Q: A phenylalanine sits in a loop of the target, a bacterial DUF1488 domain-containing protein, with binder side chains gathered around it. How does this 91-residue minibinder meet that site?

Target sequence: MNQSIQFPDREEWDEAEKRVLFPAIVDGLLVECMISADVIIKRYGKAYCPLELFRQHRWDLEEEFETVILSGRDDKFGRYSLPSDCSANK

Starting binder sequence: SAEEDAYWRGVAGGKKLALRDVARFVERNPGAPAVAIALLEGLLADVERDHAEFQAVVAGRPSVSIQAEQTLRQFERVRRLIQRLLEELRQ

Co-folded model of the target and the binder:
């Protein structure tokens, strides 16, 4: 059971959709991960902007995203998000 | 060579990043499917061209490295995603 998932130290704020976008490399393949500001704030509080909260909790989030990526559950654009982010439009 | 494999890995990764940009356009412009289709058709042509070129490069090698196999899979994944999106938009 080998995991070859790496997360480059890069992230981007998507103002239009109010979410953080960040890459992963899965057995050499570049994929995209995303997490909404709503999920970030719900988990970690409201004291900071969502991007800073993401940065502060990045390692825990990356661990969670490893599980999502290994499950193979991407959206129609080939992007990964947490189950709690998939409630409205898949 | 390792240098050549790194170059092609970058080419394939670039196609995935281009698909990301088109995906954001599609999300932001649900009333413009013709433009989205044109963008995806152009990207698909680019992907198919580079994928075929790298396949020819790999075919000339005595063996296929793990990195080269991963790069071929990235091209295929991007191609399949584009085809799926086109099928949806053309309905």
């Amino acid at each position: 059971m080998n995991q070859s998932i790496q997360f480059p130290d890069r992230e981007e704020w998507d103002e239009a959709e109010k979410r953080v976008l960040f890459p992963a490399i899965v057995d050499g393949l570049l994929v995209e991960c995303m997490i909404s500001a709503d999920v970030i704030i719900k988990r970690y509080g409201k004291a900071y902007c969502p991007l800073e909260l993401f940065r502060q909790h990045r390692w825990d989030l990356e661990e969670e995203f490893e599980t999502v990526i290994l499950s193979g559950r991407d959206d129609k654009f080939g992007r990964y998000s947490l189950p709690s982010d998939c409630s409205a439009n898949k | 060579s390792a240098e050549e494999d790194a170059y092609w890995r970058g080419v394939a990764g670039g196609k995935k990043l281009a698909l990301r940009d088109v995906a954001r356009f599609v999300e932001r412009n649900p009333g413009a499917p013709a433009v989205a289709i044109a963008l995806l058709e152009g990207l698909l042509a680019d992907v198919e061209r580079d994928h075929a070129e790298f396949q020819a490069v790999v075919a000339g090698r005595p063996s296929v490295s793990i990195q080269a196999e991963q790069t071929l899979r990235q091209f295929e994944r991007v191609r399949r995603l584009i085809q799926r999106l086109l099928e949806e938009l053309r309905q």

A: The binder's first and third helices lie against the loop carrying that residue, target Phe77, and against the target strand that includes Leu29, Leu30 and Glu32. All structures and effects described here come from computational prediction of the interface, and none has been confirmed by experiment. Each variant is compared with the baseline, meaning the best design so far.

Q: What happens on changing binder Arg84 to Gln?

A: Arg84, in the third helix, rests against target Lys76 and hydrogen-bonds to the backbone of target Asp75 and Lys76. Computed binding goes down sharply, so arginine stays. The variant cannot be placed reliably on the target. Possibly the shorter, uncharged glutamine fails to hold the loop's backbone.

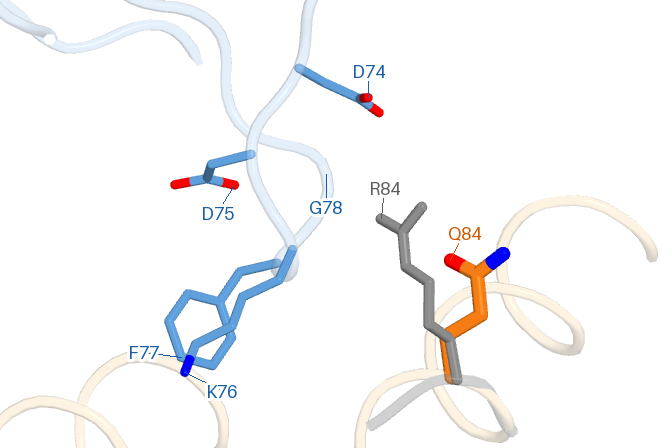
Binder Arg84 to Gln, overlaid on the baseline pose, with the old side chain gray, the new one orange and target residues, including Asp75 and Lys76, blue. Throughout, dashed lines are the polar contacts of just the one model drawn; the description keeps to bonds found in a majority of the models.

Q: And binder Gly13 to Glu, in the first helix?

A: Gly13 only grazes target Leu30. The variant scores above the baseline and takes its place. Glu13 lies against Leu30, which suggests that the carbon portion of its side chain supplies contact that glycine cannot.

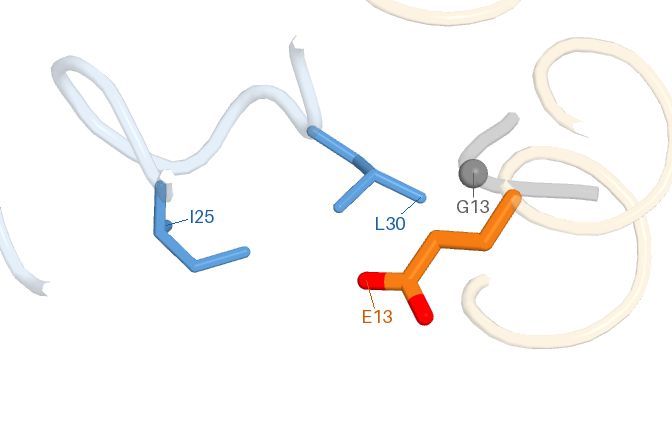
Binder Gly13 to Glu, beside target Ile25 and Leu30.

Q: What about binder Val26 to Phe?

A: Val26, in the first helix, touches target Phe77. The replacement is predicted to be neutral and is not kept. Phenylalanine reaches target Lys76 as well as Phe77, but the wider contact brings no evident gain.

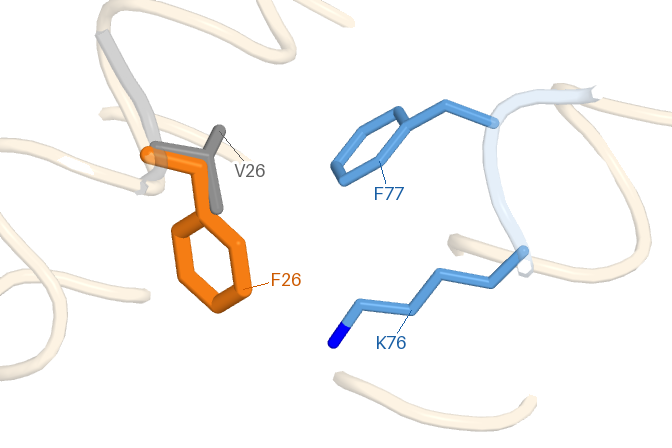
Binder Val26 to Phe, with target Lys76 and Phe77.

Q: How does binder Arg77 to Phe fare?

A: From the third helix, this arginine lies against target Leu29, forms a salt bridge with target Asp74 and hydrogen-bonds to the backbone of target Gly78. The variant is predicted to bind worse and is set aside. The ring touches target Val31 instead, and binder Arg73 loses its contact with Leu29. A nonpolar contact probably cannot make up for the lost charge pairing and hydrogen bond.

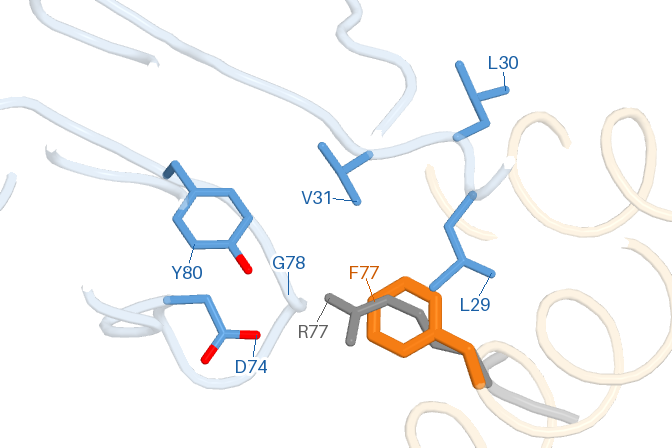
Binder Arg77 to Phe, among target Leu29, Val31, Asp74 and Gly78.

Q: What follows from binder Arg20 to Asn?

A: Arg20, midway along the first helix, makes a salt bridge with target Glu12 and leans on target Glu32. Computed binding goes up by a large margin, making this the baseline. Asn20 still touches Glu32 and now hydrogen-bonds to it. Binder Arg24 trades its salt bridges with target Glu12 and Asp14 for one with Glu32, binder Lys16 hydrogen-bonds to the backbone of target Phe77, and binder Ala23 meets target Arg79. The shorter side chain may let the helix settle more snugly.

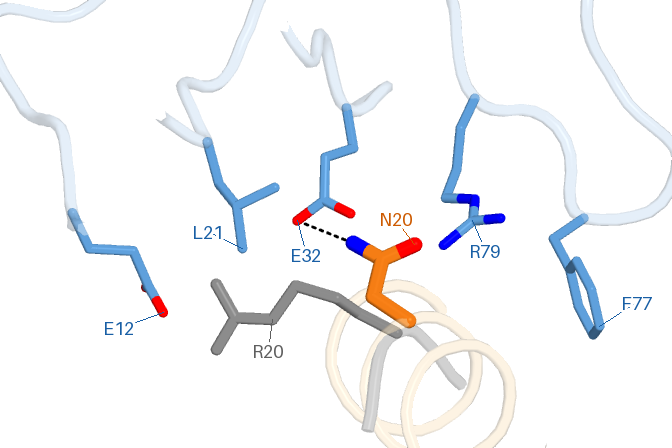
Binder Arg20 to Asn, with target Glu12, Glu32, Phe77 and Arg79.

Q: And binder Glu88 to Gln?

A: Glu88, near the end of the third helix, forms a salt bridge with target Lys76. The variant scores level with the baseline, which is unchanged. Glutamine hardly reaches Lys76, so the salt bridge seems to contribute little.

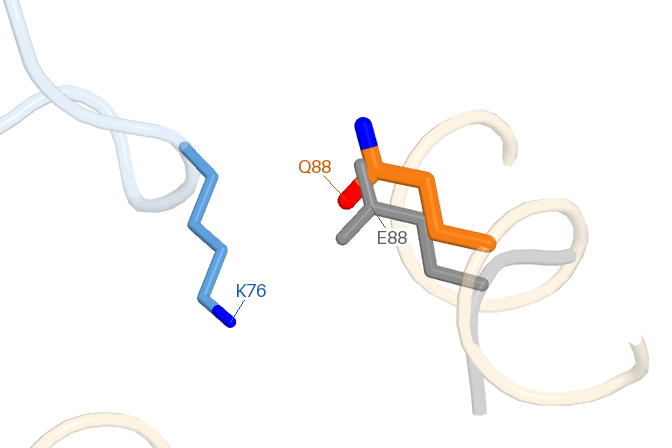
Binder Glu88 to Gln, near target Lys76.

Q: What does binder Leu81 to Glu do?

A: Leu81, in the third helix, sits against target Phe77 and Gly78. The replacement is predicted to be strongly deleterious, and leucine remains. No trustworthy bound arrangement emerges, so the new contacts are unknown. A likely cause is the cost of stripping water from a carboxylate to set it beside an aromatic ring and the loop's backbone.

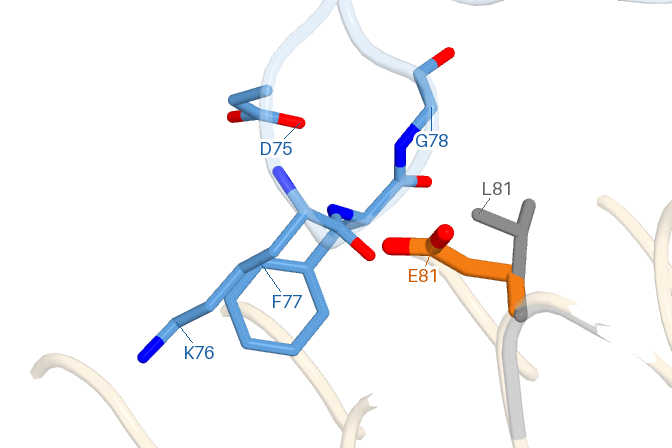
Binder Leu81 to Glu, overlaid on the baseline pose, by target Phe77 and Gly78.

Q: How about binder Lys16 to Val?

A: Lys16, in the first helix, contacts target Leu30 and hydrogen-bonds to the backbone of target Phe77. The variant is predicted to bind better and becomes the baseline. Val16 keeps the Leu30 contact, although binder Leu17 loses its own. Binder Leu19 now meets Phe77, and binder Arg77 regains its contact with target Leu29 and its hydrogen bond to target Gly78. A compact hydrophobic residue plausibly suits Leu30 while letting both helices fit more closely.

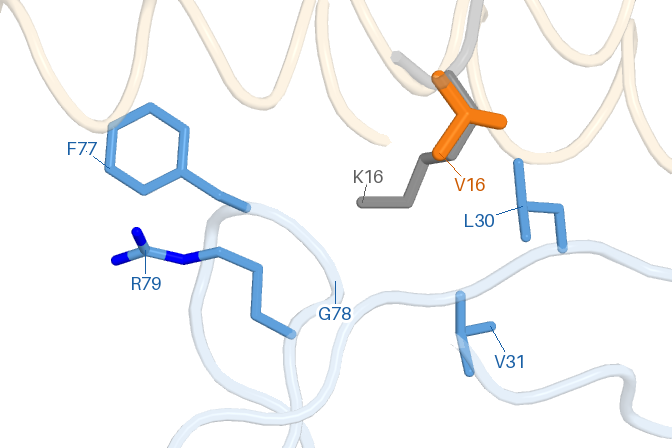
Binder Lys16 to Val, with target Leu30, Phe77 and Gly78.

Q: What comes of binder Arg24 to Lys?

A: Arg24, in the first helix, touches target Leu21 and pairs with target Glu32. Computed binding hardly moves, so arginine is retained. Lysine forms a salt bridge with target Glu12 instead, and one acidic partner appears to serve about as well as the other.

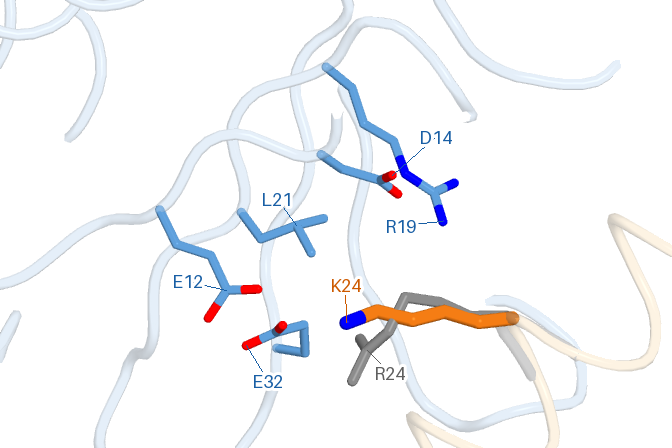
Binder Arg24 to Lys, among target Glu12, Leu21 and Glu32.

Q: And binder Arg28 to Tyr?

A: Arg28, late in the first helix, rests on target Ala16. This is predicted to be neutral, and the baseline stands. Tyrosine keeps that contact, touches target Glu17 and hydrogen-bonds to target Asp14, while binder Glu27 is no longer close to the like charge of Glu17. The contacts do not explain why no gain follows.

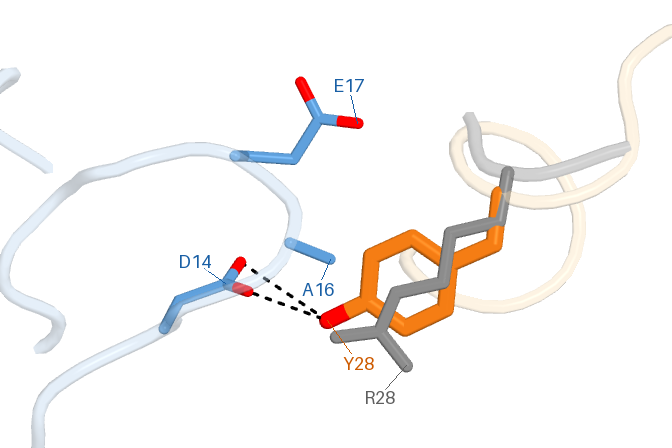
Binder Arg28 to Tyr, beside target Asp14, Ala16 and Glu17.

Q: What is the effect of binder Glu13 to His?

A: Glu13 lies against target Leu30. The variant scores about the same, so glutamate stays. Histidine also touches Leu30 and hydrogen-bonds to the backbone of target Gly28, while binder Arg9 loses its bond there. Binder Leu17 regains Leu30, and binder Arg77 leaves target Leu29. Covering Leu30 probably matters more at this position than carrying a negative charge.

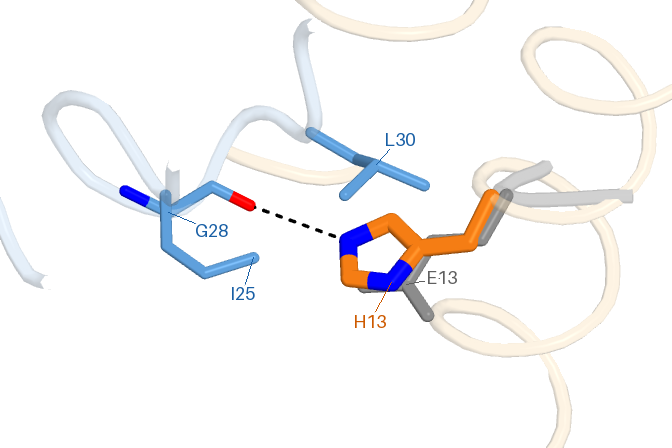
Binder Glu13 to His, with target Gly28 and Leu30.

Q: What about binder Arg9 to Asn?

A: Arg9, early in the first helix, hydrogen-bonds to the backbone of target Gly28. Computed binding is essentially unchanged, and the replacement is dropped. Asparagine only brushes Gly28, suggesting that this hydrogen bond is dispensable.

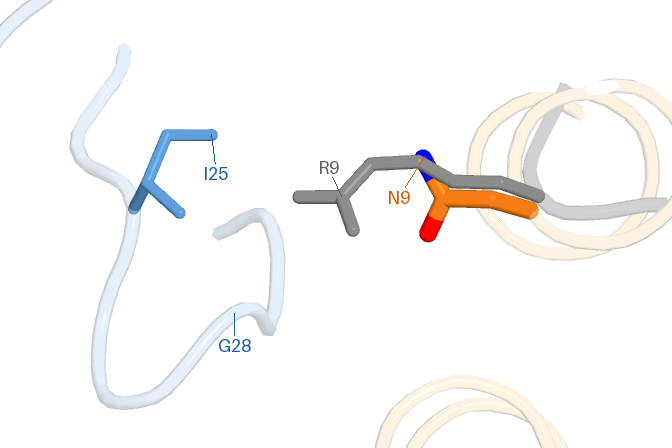
Binder Arg9 to Asn, near target Ile25 and Gly28.

Q: How does binder Val16 to Trp turn out?

A: Val16 sits against target Leu30. The variant scores far below the baseline, and valine is kept. Tryptophan touches target Leu30, Val31 and Glu32 and hydrogen-bonds to the Leu30 backbone. However, binder Arg9, Leu19 and Ala23 lose their respective contacts with target Gly28, Phe77 and Arg79. The bulky ring may prop the helix away from the target, consistent with valine also scoring above the longer lysine.

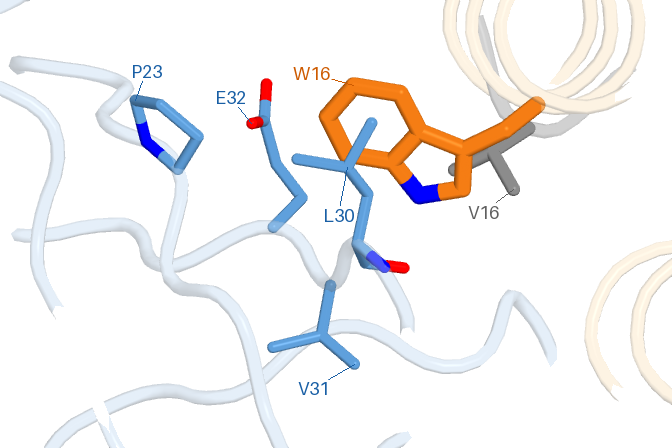
Binder Val16 to Trp, beside target Leu30, Val31 and Glu32.

Q: And binder Gln70 to Arg?

A: Gln70, in the third helix, touches target Asp27 and Gly28 and hydrogen-bonds to the Asp27 backbone. The replacement is predicted to be neutral and is not carried forward. Arginine makes the same contacts, though binder Arg9 loses its bond to Gly28. Either side chain can donate a hydrogen bond, which may be all that is needed here.

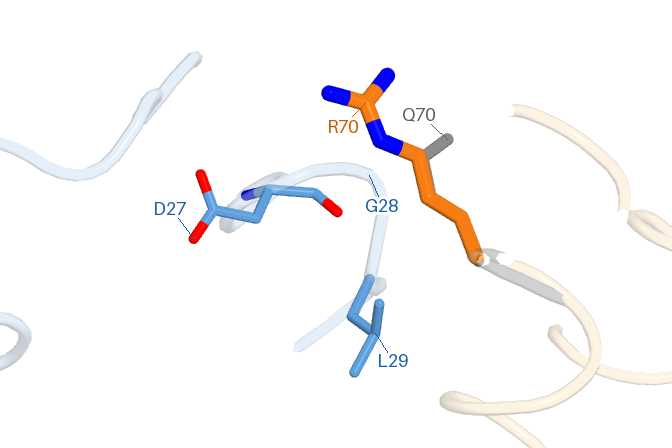
Binder Gln70 to Arg, with target Asp27, Gly28 and Leu29.

Q: What happens with binder Leu81 to Ile?

A: Leu81 contacts target Phe77 and Gly78. The variant is predicted to bind about as well, leaving the baseline in place. Isoleucine keeps only the Phe77 contact, and binder Leu19 loses touch with that residue. Taken with the glutamate variant, this suggests that hydrophobic character counts for more here than exact shape.

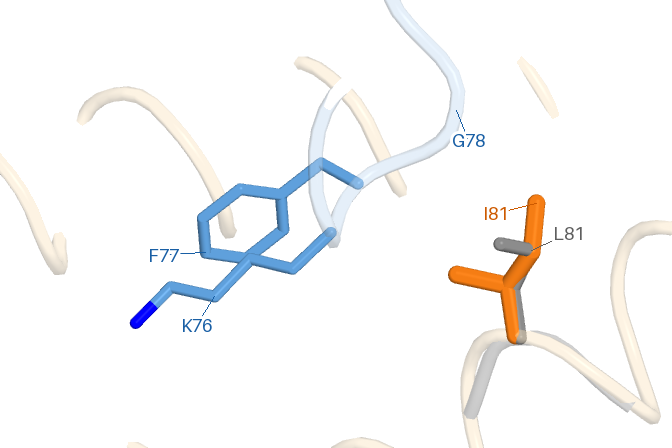
Binder Leu81 to Ile, by target Lys76, Phe77 and Gly78.

Q: And binder Leu17 to Val?

A: In this baseline, Leu17 of the first helix only skims target Leu30. Computed binding holds steady, and leucine stays. Valine has no consistent contact with the target, and there was probably little to lose.

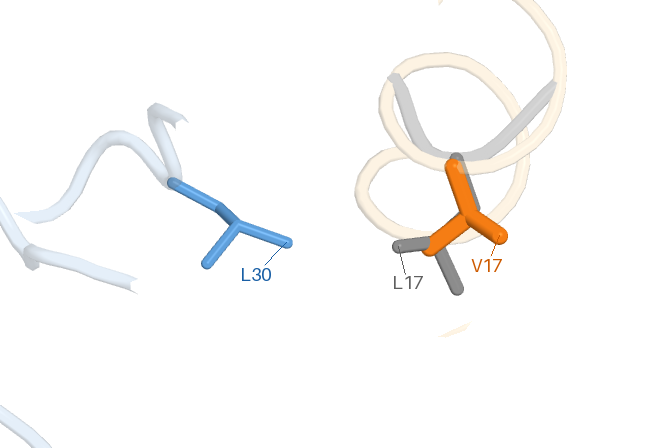
Binder Leu17 to Val, near target Leu30.

Q: What does binder Ala23 to Ile do?

A: Ala23, in the first helix, lies against target Phe77 and Arg79. Computed binding goes down, so alanine remains. Isoleucine touches Phe77 but not Arg79. Binder Leu19 and Val26 lose Phe77, and binder Leu85 loses target Lys76, although binder Leu17 gains target Leu30 and binder Arg84 touches and hydrogen-bonds to Lys76. The larger, branched side chain seems to crowd its neighbours off the aromatic ring.

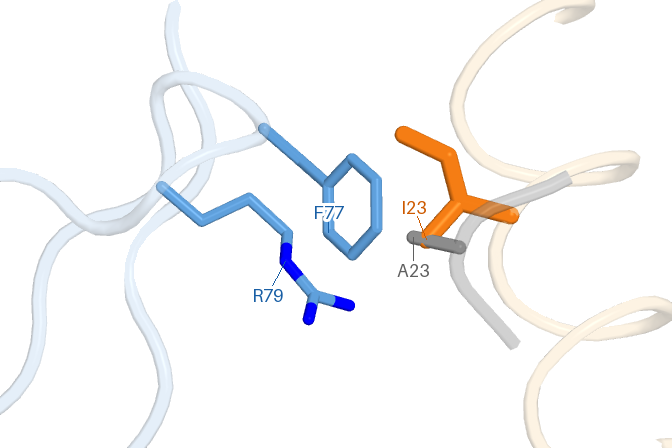
Binder Ala23 to Ile, with target Phe77 and Arg79.

Q: How about binder Arg28 to Leu?

A: Arg28 touches target Ala16. The variant scores on a par with the baseline and is not adopted. Leucine makes the same contact. Since arginine, tyrosine and leucine all fare alike, this position appears to be permissive.

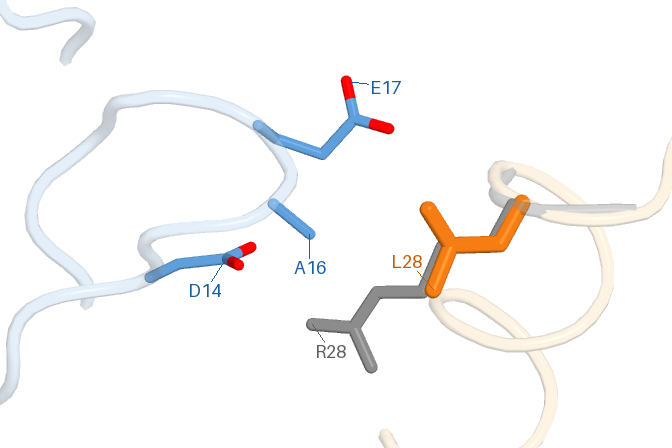
Binder Arg28 to Leu, beside target Asp14, Ala16 and Glu17.

Q: And binder Glu88 to Asn?

A: In the current baseline, Glu88 makes only glancing contact with target Lys76. The replacement is predicted to be neutral, and glutamate is retained. Asparagine makes no lasting contact with the target, which, like the glutamine variant, points to a peripheral position.

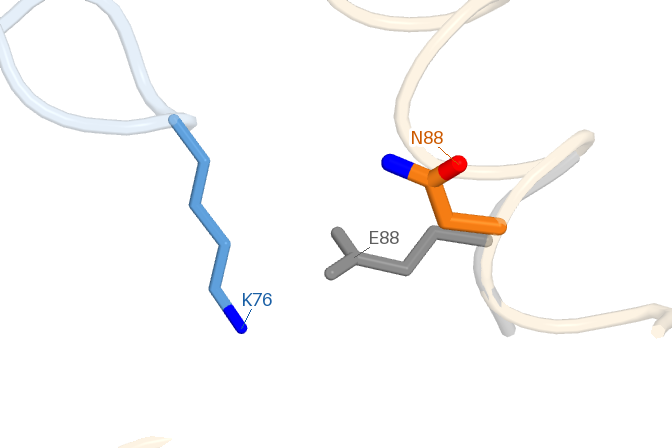
Binder Glu88 to Asn, near target Lys76.

Q: Which design is best overall?

A: It is the one that carries Gly13 to Glu, Lys16 to Val and Arg20 to Asn. It is predicted to bind far better than the starting binder, and its interface is modelled with confidence.

Final binder sequence: SAEEDAYWRGVAEGKVLALNDVARFVERNPGAPAVAIALLEGLLADVERDHAEFQAVVAGRPSVSIQAEQTLRQFERVRRLIQRLLEELRQ

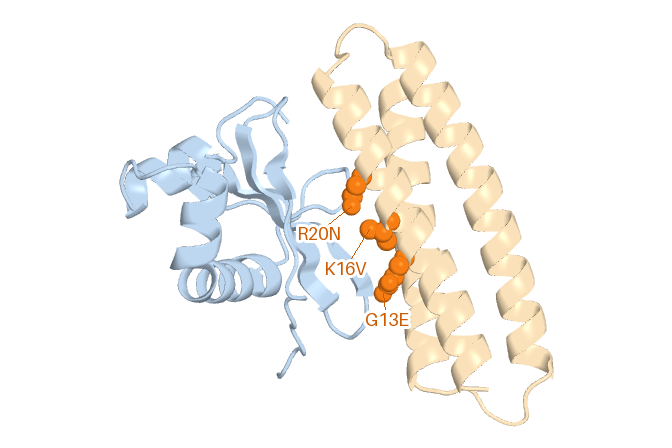
The whole final complex, with the target pale blue, the binder pale orange and the side chains that differ from the start as orange spheres.

Q: What does this target want from a binder?

A: Along the binder's first helix, the predictions favor compact side chains at the centre of the interface: a small hydrophobic residue at 16 against target Leu30, a short polar one at 20 that hydrogen-bonds to target Glu32, and alanine at 23 beside target Phe77 and Arg79. Binder position 13 benefits from a side chain that reaches Leu30, whether glutamate or histidine.

On the binder's third helix, they favor leucine or isoleucine at 81 against target Phe77, and arginine at 77 to engage target Asp74 and the Gly78 backbone. Arginine is also strongly preferred to glutamine at binder position 84 in the starting design, though it is not among the final modelled contacts. Binder positions 9, 17, 24, 26, 28, 70 and 88 tolerate the replacements tried, without gain.

The predictions argue against bulk at binder positions 16 and 23, a negative charge at 81, and phenylalanine at 77. They favor side chains that let both helices sit closely on the target over larger ones that displace their neighbours' contacts.